# Substitutions in a nanobody against a bacterial GCN5 family acetyltransferase

Target, a bacterial GCN5 family acetyltransferase (possibly a single domain): MTTSPYPIAISPDQVGEYPALTKSGGGYFYDDVLEYRVWVHPHAGGEDLHDGDDYYYAFATFEDAAECSNETPGAEQPLVLVRQFESINEPSPGVFEHYTTERITEWRVEWLADCKRTAASIPDFLKSRAR

Starting nanobody, numbered sequentially along the chain: QVQLQESGGGLVQAGGSLRLSCAASGTTSRINYMGWYRQAPGKERELVAGIIRSGSTEYADSVKSRFTISRDNAKNTVYLQMNSLKPEDTAVYYCAARTAGAGRIWYWGQGTQVTVSS

Modelled complex:
């Protein structure tokens, strides 16, 4: 019996139903893991399933995504789609602003560590950066 | 490259039971959904039951409470336990598998005949 160090998708029955296009940027903290993604590139040796277009498979767990990535030619390492109910914008270097607009972003899976948002995460972040 | 192989079909009396199995092989890690569809002569293929890797299920109204779908993720195998069979359940039963994500891909088995005699 093993357990994943990566969260299972918050709504497993919605895996694959999220938009392919997502916002760029990190936002510093996440609220939910929505799905893990394995992008496949025909031009990099992947199977051509959609007239040369890149495509992805979606998973509820990191373990399933990693297995797919390892056995699929032309596949990237897994990414993770996260939902942020609040985010931190940096409109100028060193200037940070708190936004409460929900967004969905595609992250590297390594960014999940220590970045789960709590009620104090953004207030503490902003206070630590105020001068 | 996913292949699906059904088994367990056959002839059974009304009120009887059958258990269908479908084993997936090939690059099975990409499969999220597995399920059963059926097609009677002269009719459209219709959903019977489906299950995703997390265990969430769906059923056609006509088979609820009589059929149970289950899945063994380690064996990449889906099962359909069919109880209280009726003549109207007579059909070719097809195993189906589907990826999740952009550009969804369906895979289909060749089908197994289920015949329920009155």
């Amino acid at each position: 019996m093993t357990t994943s160090p990566y969260p299972i998708a918050i709504s497993p029955d919605q895996v694959g139903e999220y938009p392919a296009l997502t916002k760029s940027g990190g936002g510093y903290f996440y609220d939910d893991v929505l799905e893990y993604r394995v992008w496949v590139h025909p031009h990099a040796g992947g199977e051509d399933l959609h007239d040369g277009d890149d495509y992805y498979y979606a998973f509820a767990t990191f373990e399933d995504a990693a297995e797919c990535s390892n056995e699929t030619p032309g596949a990237e390492q897994p990414l993770v789609l996260v939902r942020q109910f609040e985010s931190i914008n940096e409109p100028s270097p060193g200037v940070f602003e708190h936004y409460t607009t929900e967004r969905i972003t595609e992250w590297r899976v390594e960014w999940l560590a220590d970045c789960k948002r709590t009620a104090a995460s953004i207030p503490d972040f902003l206070k630590s950066r105020a001068r | 490259q996913v292949q699906l192989q059904e088994s367990g079909g056959g002839l059974v009396q009304a009120g009887g039971s059958l258990r269908l199995s479908c084993a997936a092989s090939g690059t099975t890690s990409r499969i999220n959904y597995m399920g059963w569809y059926r097609q009677a002569p002269g009719k459209e293929r219709e959903l019977v039951a489906g299950i995703i890797r997390s265990g969430s299920t769906e059923y056609a109204d006509s088979v609820k409470s009589r059929f149970t779908i289950s899945r063994d993720n380690a064996k990449n195998t889906v099962y359909l336990q069919m109880n209280s069979l009726k003549p109207e359940d007579t059909a070719v039963y097809y195993c189906a598998a589907r990826t999740a994500g952009a550009g969804r891909i369906w895979y289909w088995g060749q089908g197994t005949q289920v015949t329920v005699s009155s």

All structures here are computed models, and all binding outcomes are predictions drawn from them rather than measurements.

Candidate 1. The binder receives R53H in CDR2 and G101N in CDR3. This variant's predicted affinity probably sinks below that of the reference, the best design so far, which here is the starting nanobody. In the reference, R53 only grazes target D64, and G101 lies lightly against target G16, Y56 and A58. The variant cannot be placed on the target with confidence, so its contacts are unknown. Histidine gives up the reach and dependable positive charge of arginine near an acidic residue, while asparagine adds a side chain where there was none. Either could be responsible, and neither is kept.

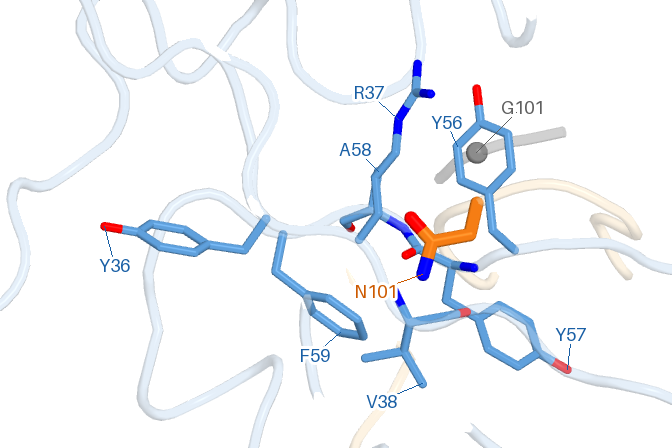
G101N, with the variant laid onto the earlier design's pose near target Y56, Y57 and A58; old side chains are gray, new ones orange and target residues blue. The close-ups each come from a single predicted structure, whose polar contacts are dashed; the text follows the consensus of the predictions, so the two can differ.

Candidate 2. G101K and G103T replace both glycines of CDR3. The variant probably binds less strongly than the reference, according to the prediction. Binder G103 makes a backbone hydrogen bond to target H50, and G101 sits between A100 and A102, whose backbones bond to A58 and Y56 of a target strand. The models give no dependable pose for the variant. A long lysine or a β-branched threonine might disturb this closely fitted stretch, but their effects cannot be separated. The reference is unchanged.

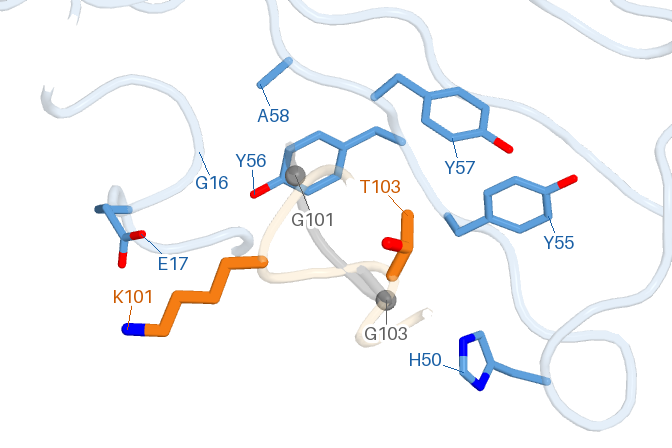
G103T and G101K, shown with target G16, E17, H50 and Y55 to A58.

Candidate 3. R30I is made alone in CDR1. Its predicted effect on binding is negative. Binder R30 forms a salt bridge with target E47, and it both hydrogen-bonds to and rests against target Y57. Isoleucine can offer nonpolar contact but neither polar interaction. No reliable placement emerges for the variant, which suggests that the starting interface has too little other support to absorb the loss. The starting nanobody remains the reference.

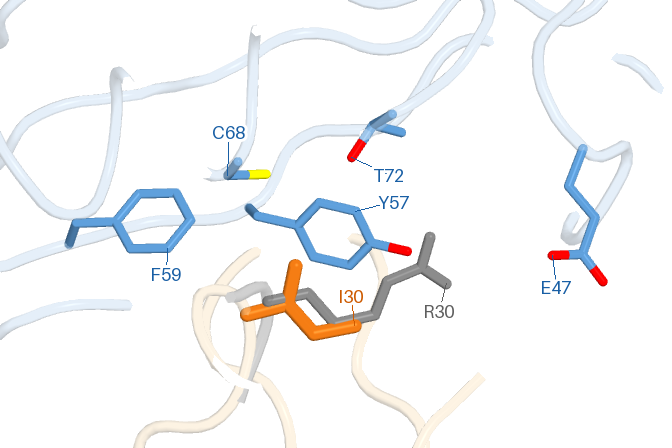
R30I, shown with target E47, Y57, F59, C68 and T72.

Candidate 4. G101A adds a single methyl group to CDR3. The variant's modelled affinity probably falls below that of the reference. Its pose is unresolved, although the glycine it replaces makes only slight contact with target G16, Y56 and A58. Because the substitution is made alone, it shows that even the smallest side chain is disfavored here. Glycine may be needed because space against the target is tight, or because the loop takes a backbone conformation that other residues adopt poorly. G101 is retained.

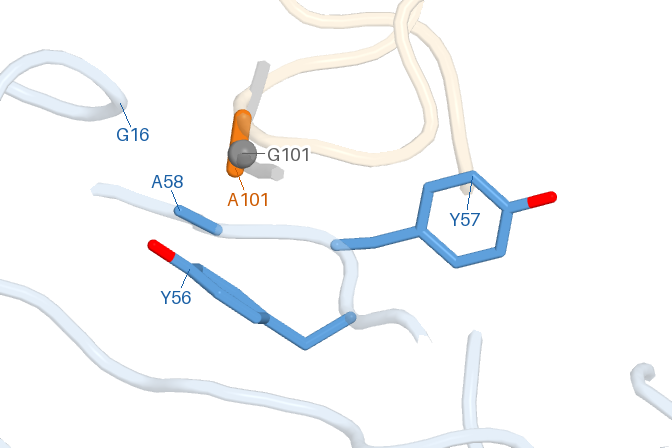
G101A, shown with target G16, Y56, Y57 and A58.

Candidate 5. G101S is combined with R104A, both in CDR3. The variant is predicted to bind less strongly than the reference. Binder R104 forms a salt bridge with E17 in a target loop, which alanine cannot reproduce, and serine again puts a side chain at position 101. The models do not settle on a pose. Since G101A is unfavorable by itself, the serine may suffice to explain the result, and the value of the salt bridge remains undetermined. Both substitutions are dropped.

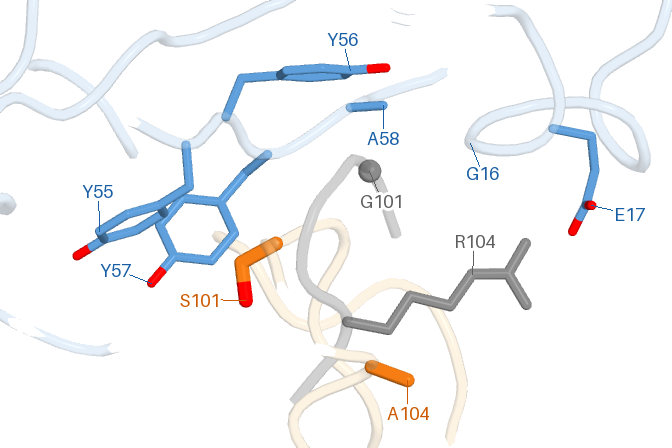
G101S and R104A, with the variant laid onto the earlier design's pose near target G16, E17 and Y55 to A58.

Candidate 6. G103F introduces an aromatic ring into CDR3. The predicted effect on binding is strongly positive. In place of the glycine's backbone hydrogen bond to target H50, F103 lies against target L49, H50 and Y55, and binder A102 gains a contact with Y55. These leucine, histidine and tyrosine side chains offer a broad surface that a phenyl ring can cover and a glycine cannot. Burial of that surface probably more than repays the hydrogen bond. The two CDR3 glycines therefore differ, as position 103 has room for a large side chain. The G103F variant becomes the reference.

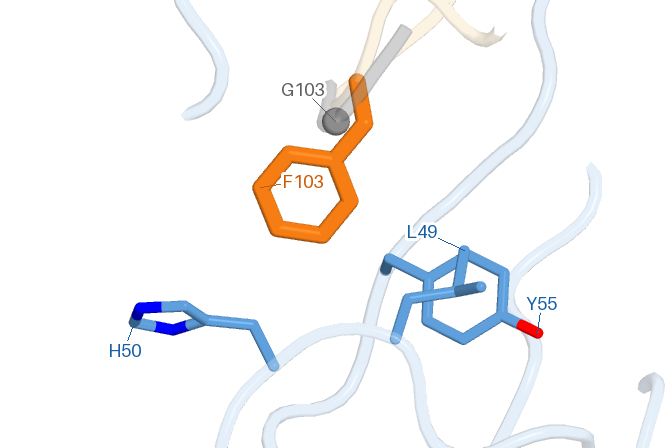
G103F, shown with target L49, H50 and Y55.

Candidate 7. T28R in CDR1 and G101Q in CDR3 are added to the new reference. The variant's computed affinity probably drops far below that of the reference. Binder T28 only brushes E71 on a target helix, and G101 lightly touches target G16 and Y56 to A58. An arginine could in principle pair with E71, but the variant has no trustworthy pose in which to look for such a pair. The result agrees with the earlier replacements of G101, although a contribution from T28R cannot be excluded. Neither is carried forward.

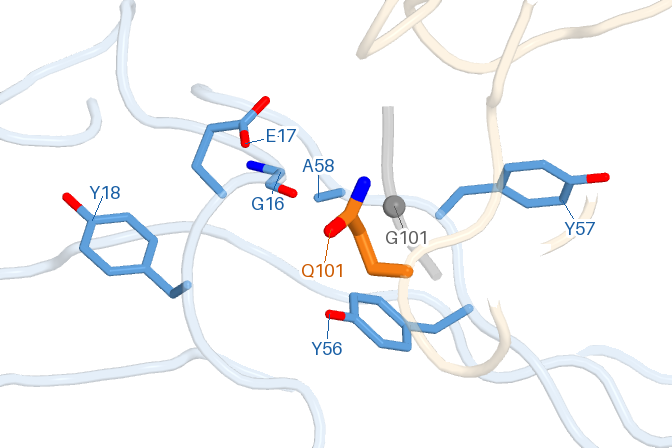
G101Q, shown with target G16, E17, Y18, Y56, Y57 and A58.

Candidate 8. A102F and F103S shift the aromatic side chain one position back along CDR3. In the prediction, the variant probably binds much less strongly than the reference. Binder F102 keeps the backbone hydrogen bond to target Y56 and the contacts with Y55 and Y56, and it also reaches H50. S103, however, touches only Y55, giving up the contacts of F103 with target L49 and H50. A ring at 102 apparently does not substitute for one at 103. Loss of F103 is the likely cause, given its benefit in candidate 6, but A102F is not tested alone. The reference stays as it is.

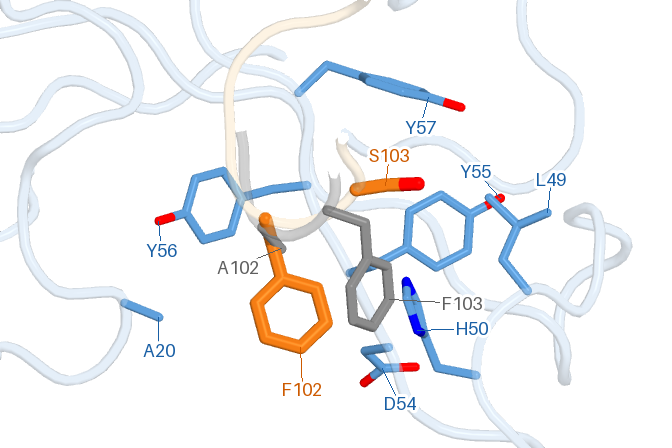
A102F and F103S, shown with target L49, H50, Y55 and Y56 among the surrounding residues.

Candidate 9. G26V and T28K alter the start of CDR1. Their joint effect on binding is predicted to be strongly negative. Both original binder residues make only glancing contact with target E71, and the variant has no well-defined pose, so the contacts do not explain the size of the loss. Valine may restrict a backbone that depends on the flexibility of glycine. As in candidate 7, a positive charge near E71 brings no evident rescue, though its own effect is unknown. Both substitutions are discarded.

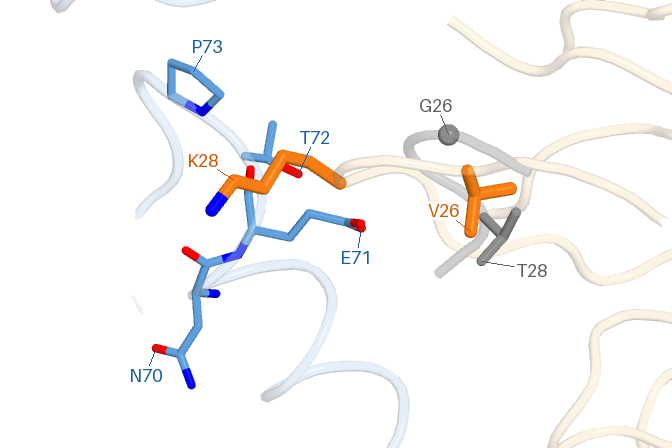
T28K and G26V, with the variant laid onto the earlier design's pose near target N70, E71, T72 and P73.

Candidate 10. R30L in CDR1 is paired with A100I in CDR3. The variant's predicted affinity probably lies far below that of the reference. Leucine cannot make the salt bridge to target E47 or the hydrogen bond to target Y57 that R30 provides. Binder A100 rests against target V15 while its backbone bonds to that of target A58, an arrangement that may leave little room for a branched side chain. With no credible pose for the variant, the loss cannot be assigned to either substitution. The reference is retained.

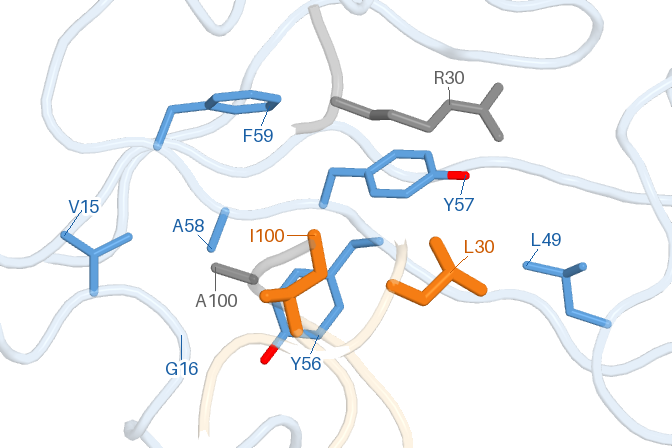
A100I and R30L, shown with target V15, G16, L49 and Y56 to F59.

Candidate 11. R30I is made again, now in the presence of F103. The variant is expected to bind about as strongly as the reference. Binder I30 preserves the contact with target Y57, while the hydrogen bond to Y57 and the salt bridge to E47 disappear, as does a contact between binder T27 and target E71. The contrast with candidate 3 suggests that F103 anchors the complex well enough for nonpolar contact to suffice at position 30. The same substitution can thus have different effects in different backgrounds. With no clear gain, it is not adopted at this step.

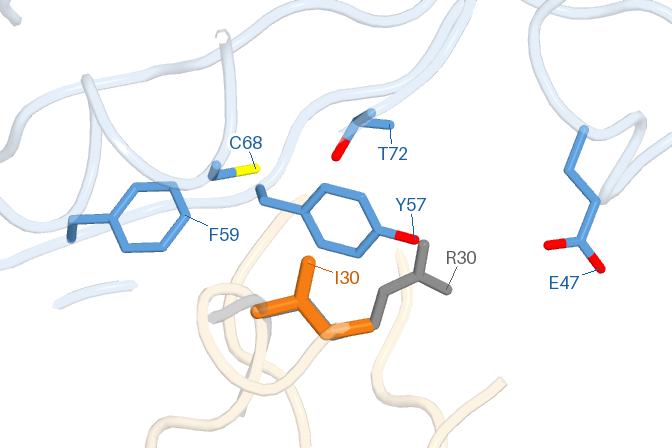
R30I in the F103 background, shown with target E47, Y57, F59, C68 and T72.

Candidate 12. G26S and S29G are made together in CDR1. The predicted effect on binding is large and negative. Binder S29 sits against E67 and C68 on a target helix and hydrogen-bonds to E71 through both its side chain and its backbone. Glycine removes the hydroxyl and may loosen the loop, while serine replaces G26, which only skims E71. The variant's position on the target is uncertain. Loss of the S29 interactions is a plausible cause, but candidate 9 also replaces G26 and also fares poorly, so either site may matter. Neither substitution is kept.

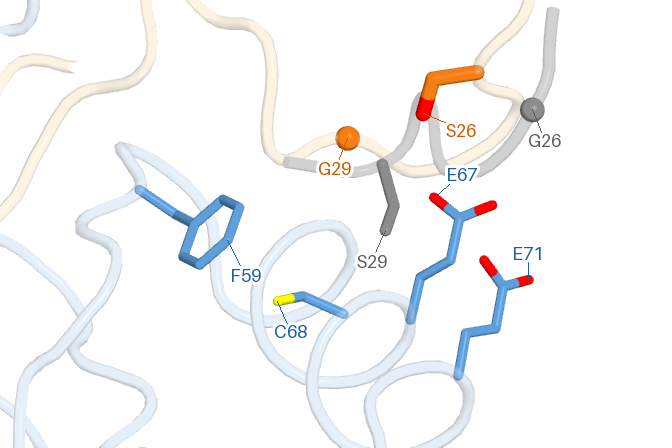
S29G and G26S, shown with target F59, E67, C68 and E71.

Candidate 13. W106Y exchanges one aromatic residue for another near the end of CDR3. The variant's modelled affinity probably slips below that of the reference. Neither residue makes a persistent contact with the target, so the interface contacts offer no explanation. The larger tryptophan ring may help support the loop from within the nanobody. W106 is retained.

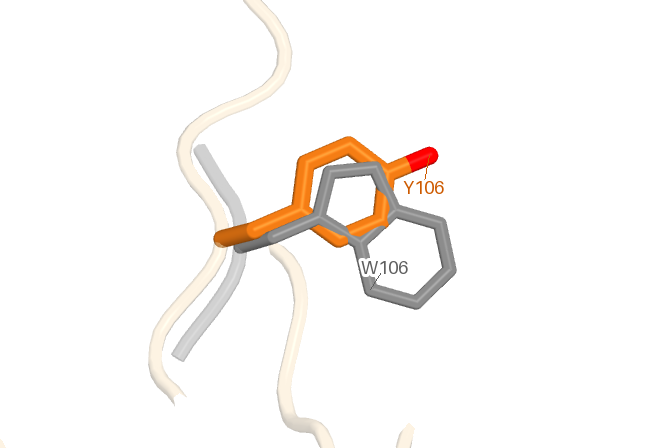
W106Y, with no target residue close enough to be drawn.

Candidate 14. R30I in CDR1 is combined with A102M in CDR3. The variant probably binds more strongly than the reference, as modelled. I30 behaves as in candidate 11, keeping its contact with target Y57 but not the polar interactions of arginine, and binder T27 again loses contact with target E71. M102 retains the backbone hydrogen bond to target Y56 and the contacts with Y55 and Y56, and it extends to target W39. Because R30I alone is neutral on this same reference, the gain most likely comes from A102M. The flexible, nonpolar methionine side chain suits a group of aromatic rings and, unlike F102 in candidate 8, is added with F103 still in place. Both substitutions enter the reference.

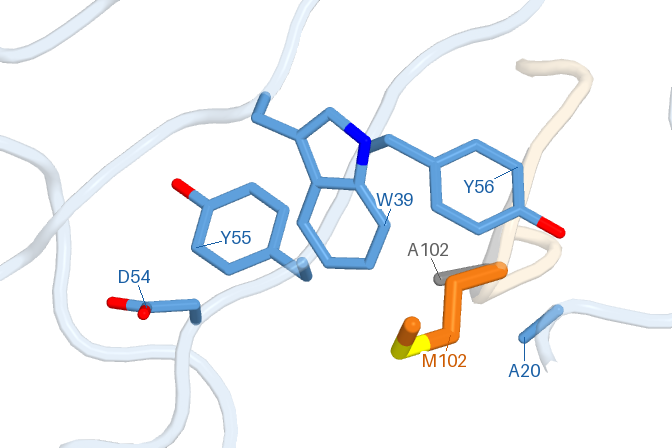
A102M, shown with target A20, W39, D54, Y55 and Y56.

Candidate 15. A100L enlarges a small side chain in CDR3. Its predicted effect on binding is strongly negative. Locally little changes, since L100 still touches target V15 and keeps the backbone hydrogen bond to target A58. In CDR2, however, binder I52 loses contact with target D13 and binder S54 with target P12. The extra bulk may shift the nanobody enough to lift CDR2 away from this target helix. A size limit at position 100 would also fit the result with isoleucine in candidate 10. The substitution is rejected.

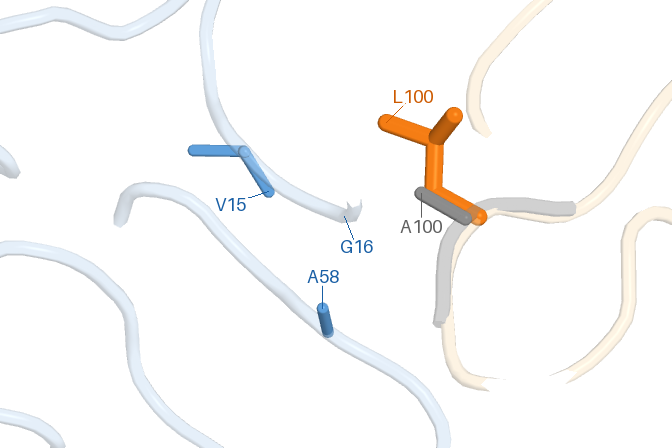
A100L, shown with target V15, G16 and A58.

The best design overall is candidate 14, which carries R30I, A102M and G103F and is predicted to bind much more strongly than the starting nanobody. Its modelled interface is of moderate confidence. It includes a hydrogen bond from binder framework residue Q1 to target E47 and a salt bridge from binder R53 to target D64.

Final sequence: QVQLQESGGGLVQAGGSLRLSCAASGTTSIINYMGWYRQAPGKERELVAGIIRSGSTEYADSVKSRFTISRDNAKNTVYLQMNSLKPEDTAVYYCAARTAGMFRIWYWGQGTQVTVSS

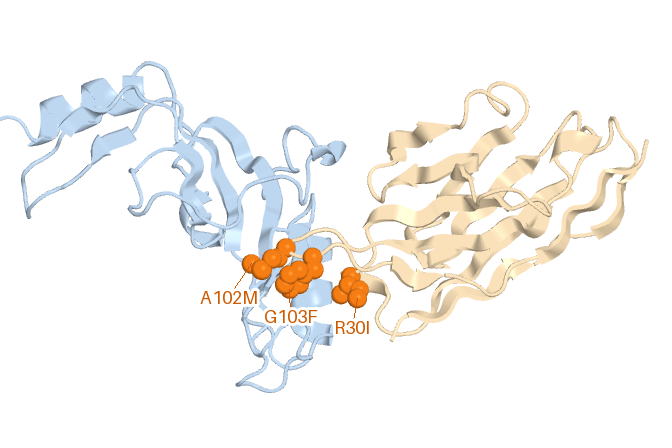
The whole final complex, with the target pale blue, the binder pale orange and the side chains that differ from the start shown as orange spheres.

For this target, the predictions favor a CDR3 that runs along the Y55 to A58 strand, with backbone hydrogen bonds from binder positions 100 and 102 and nonpolar side chains covering the neighboring surface. The clearest preference is for phenylalanine at 103, against target L49, H50 and Y55, followed by methionine at 102, against W39, Y55 and Y56. Added bulk is not favored throughout the loop: position 100 does best as alanine beside target V15, and every variant that replaces G101 fares worse.

Around this core, the favored design keeps binder S29 for hydrogen bonding to target E71, I52 and S54 against target D13 and P12, T99 against Y57 and I105 against L49. Binder R53 and R104 pair with the acidic target residues D64 and E17, although their individual contributions are not isolated. Position 30 contacts target Y57 and accepts either arginine or isoleucine once F103 is present. The predictions argue against enlarging positions 100 and 101, giving up the ring at 103 or exchanging W106 for tyrosine. Less certainly, because those substitutions occur only in pairs, they also favor leaving binder G26, T28 and S29 unchanged.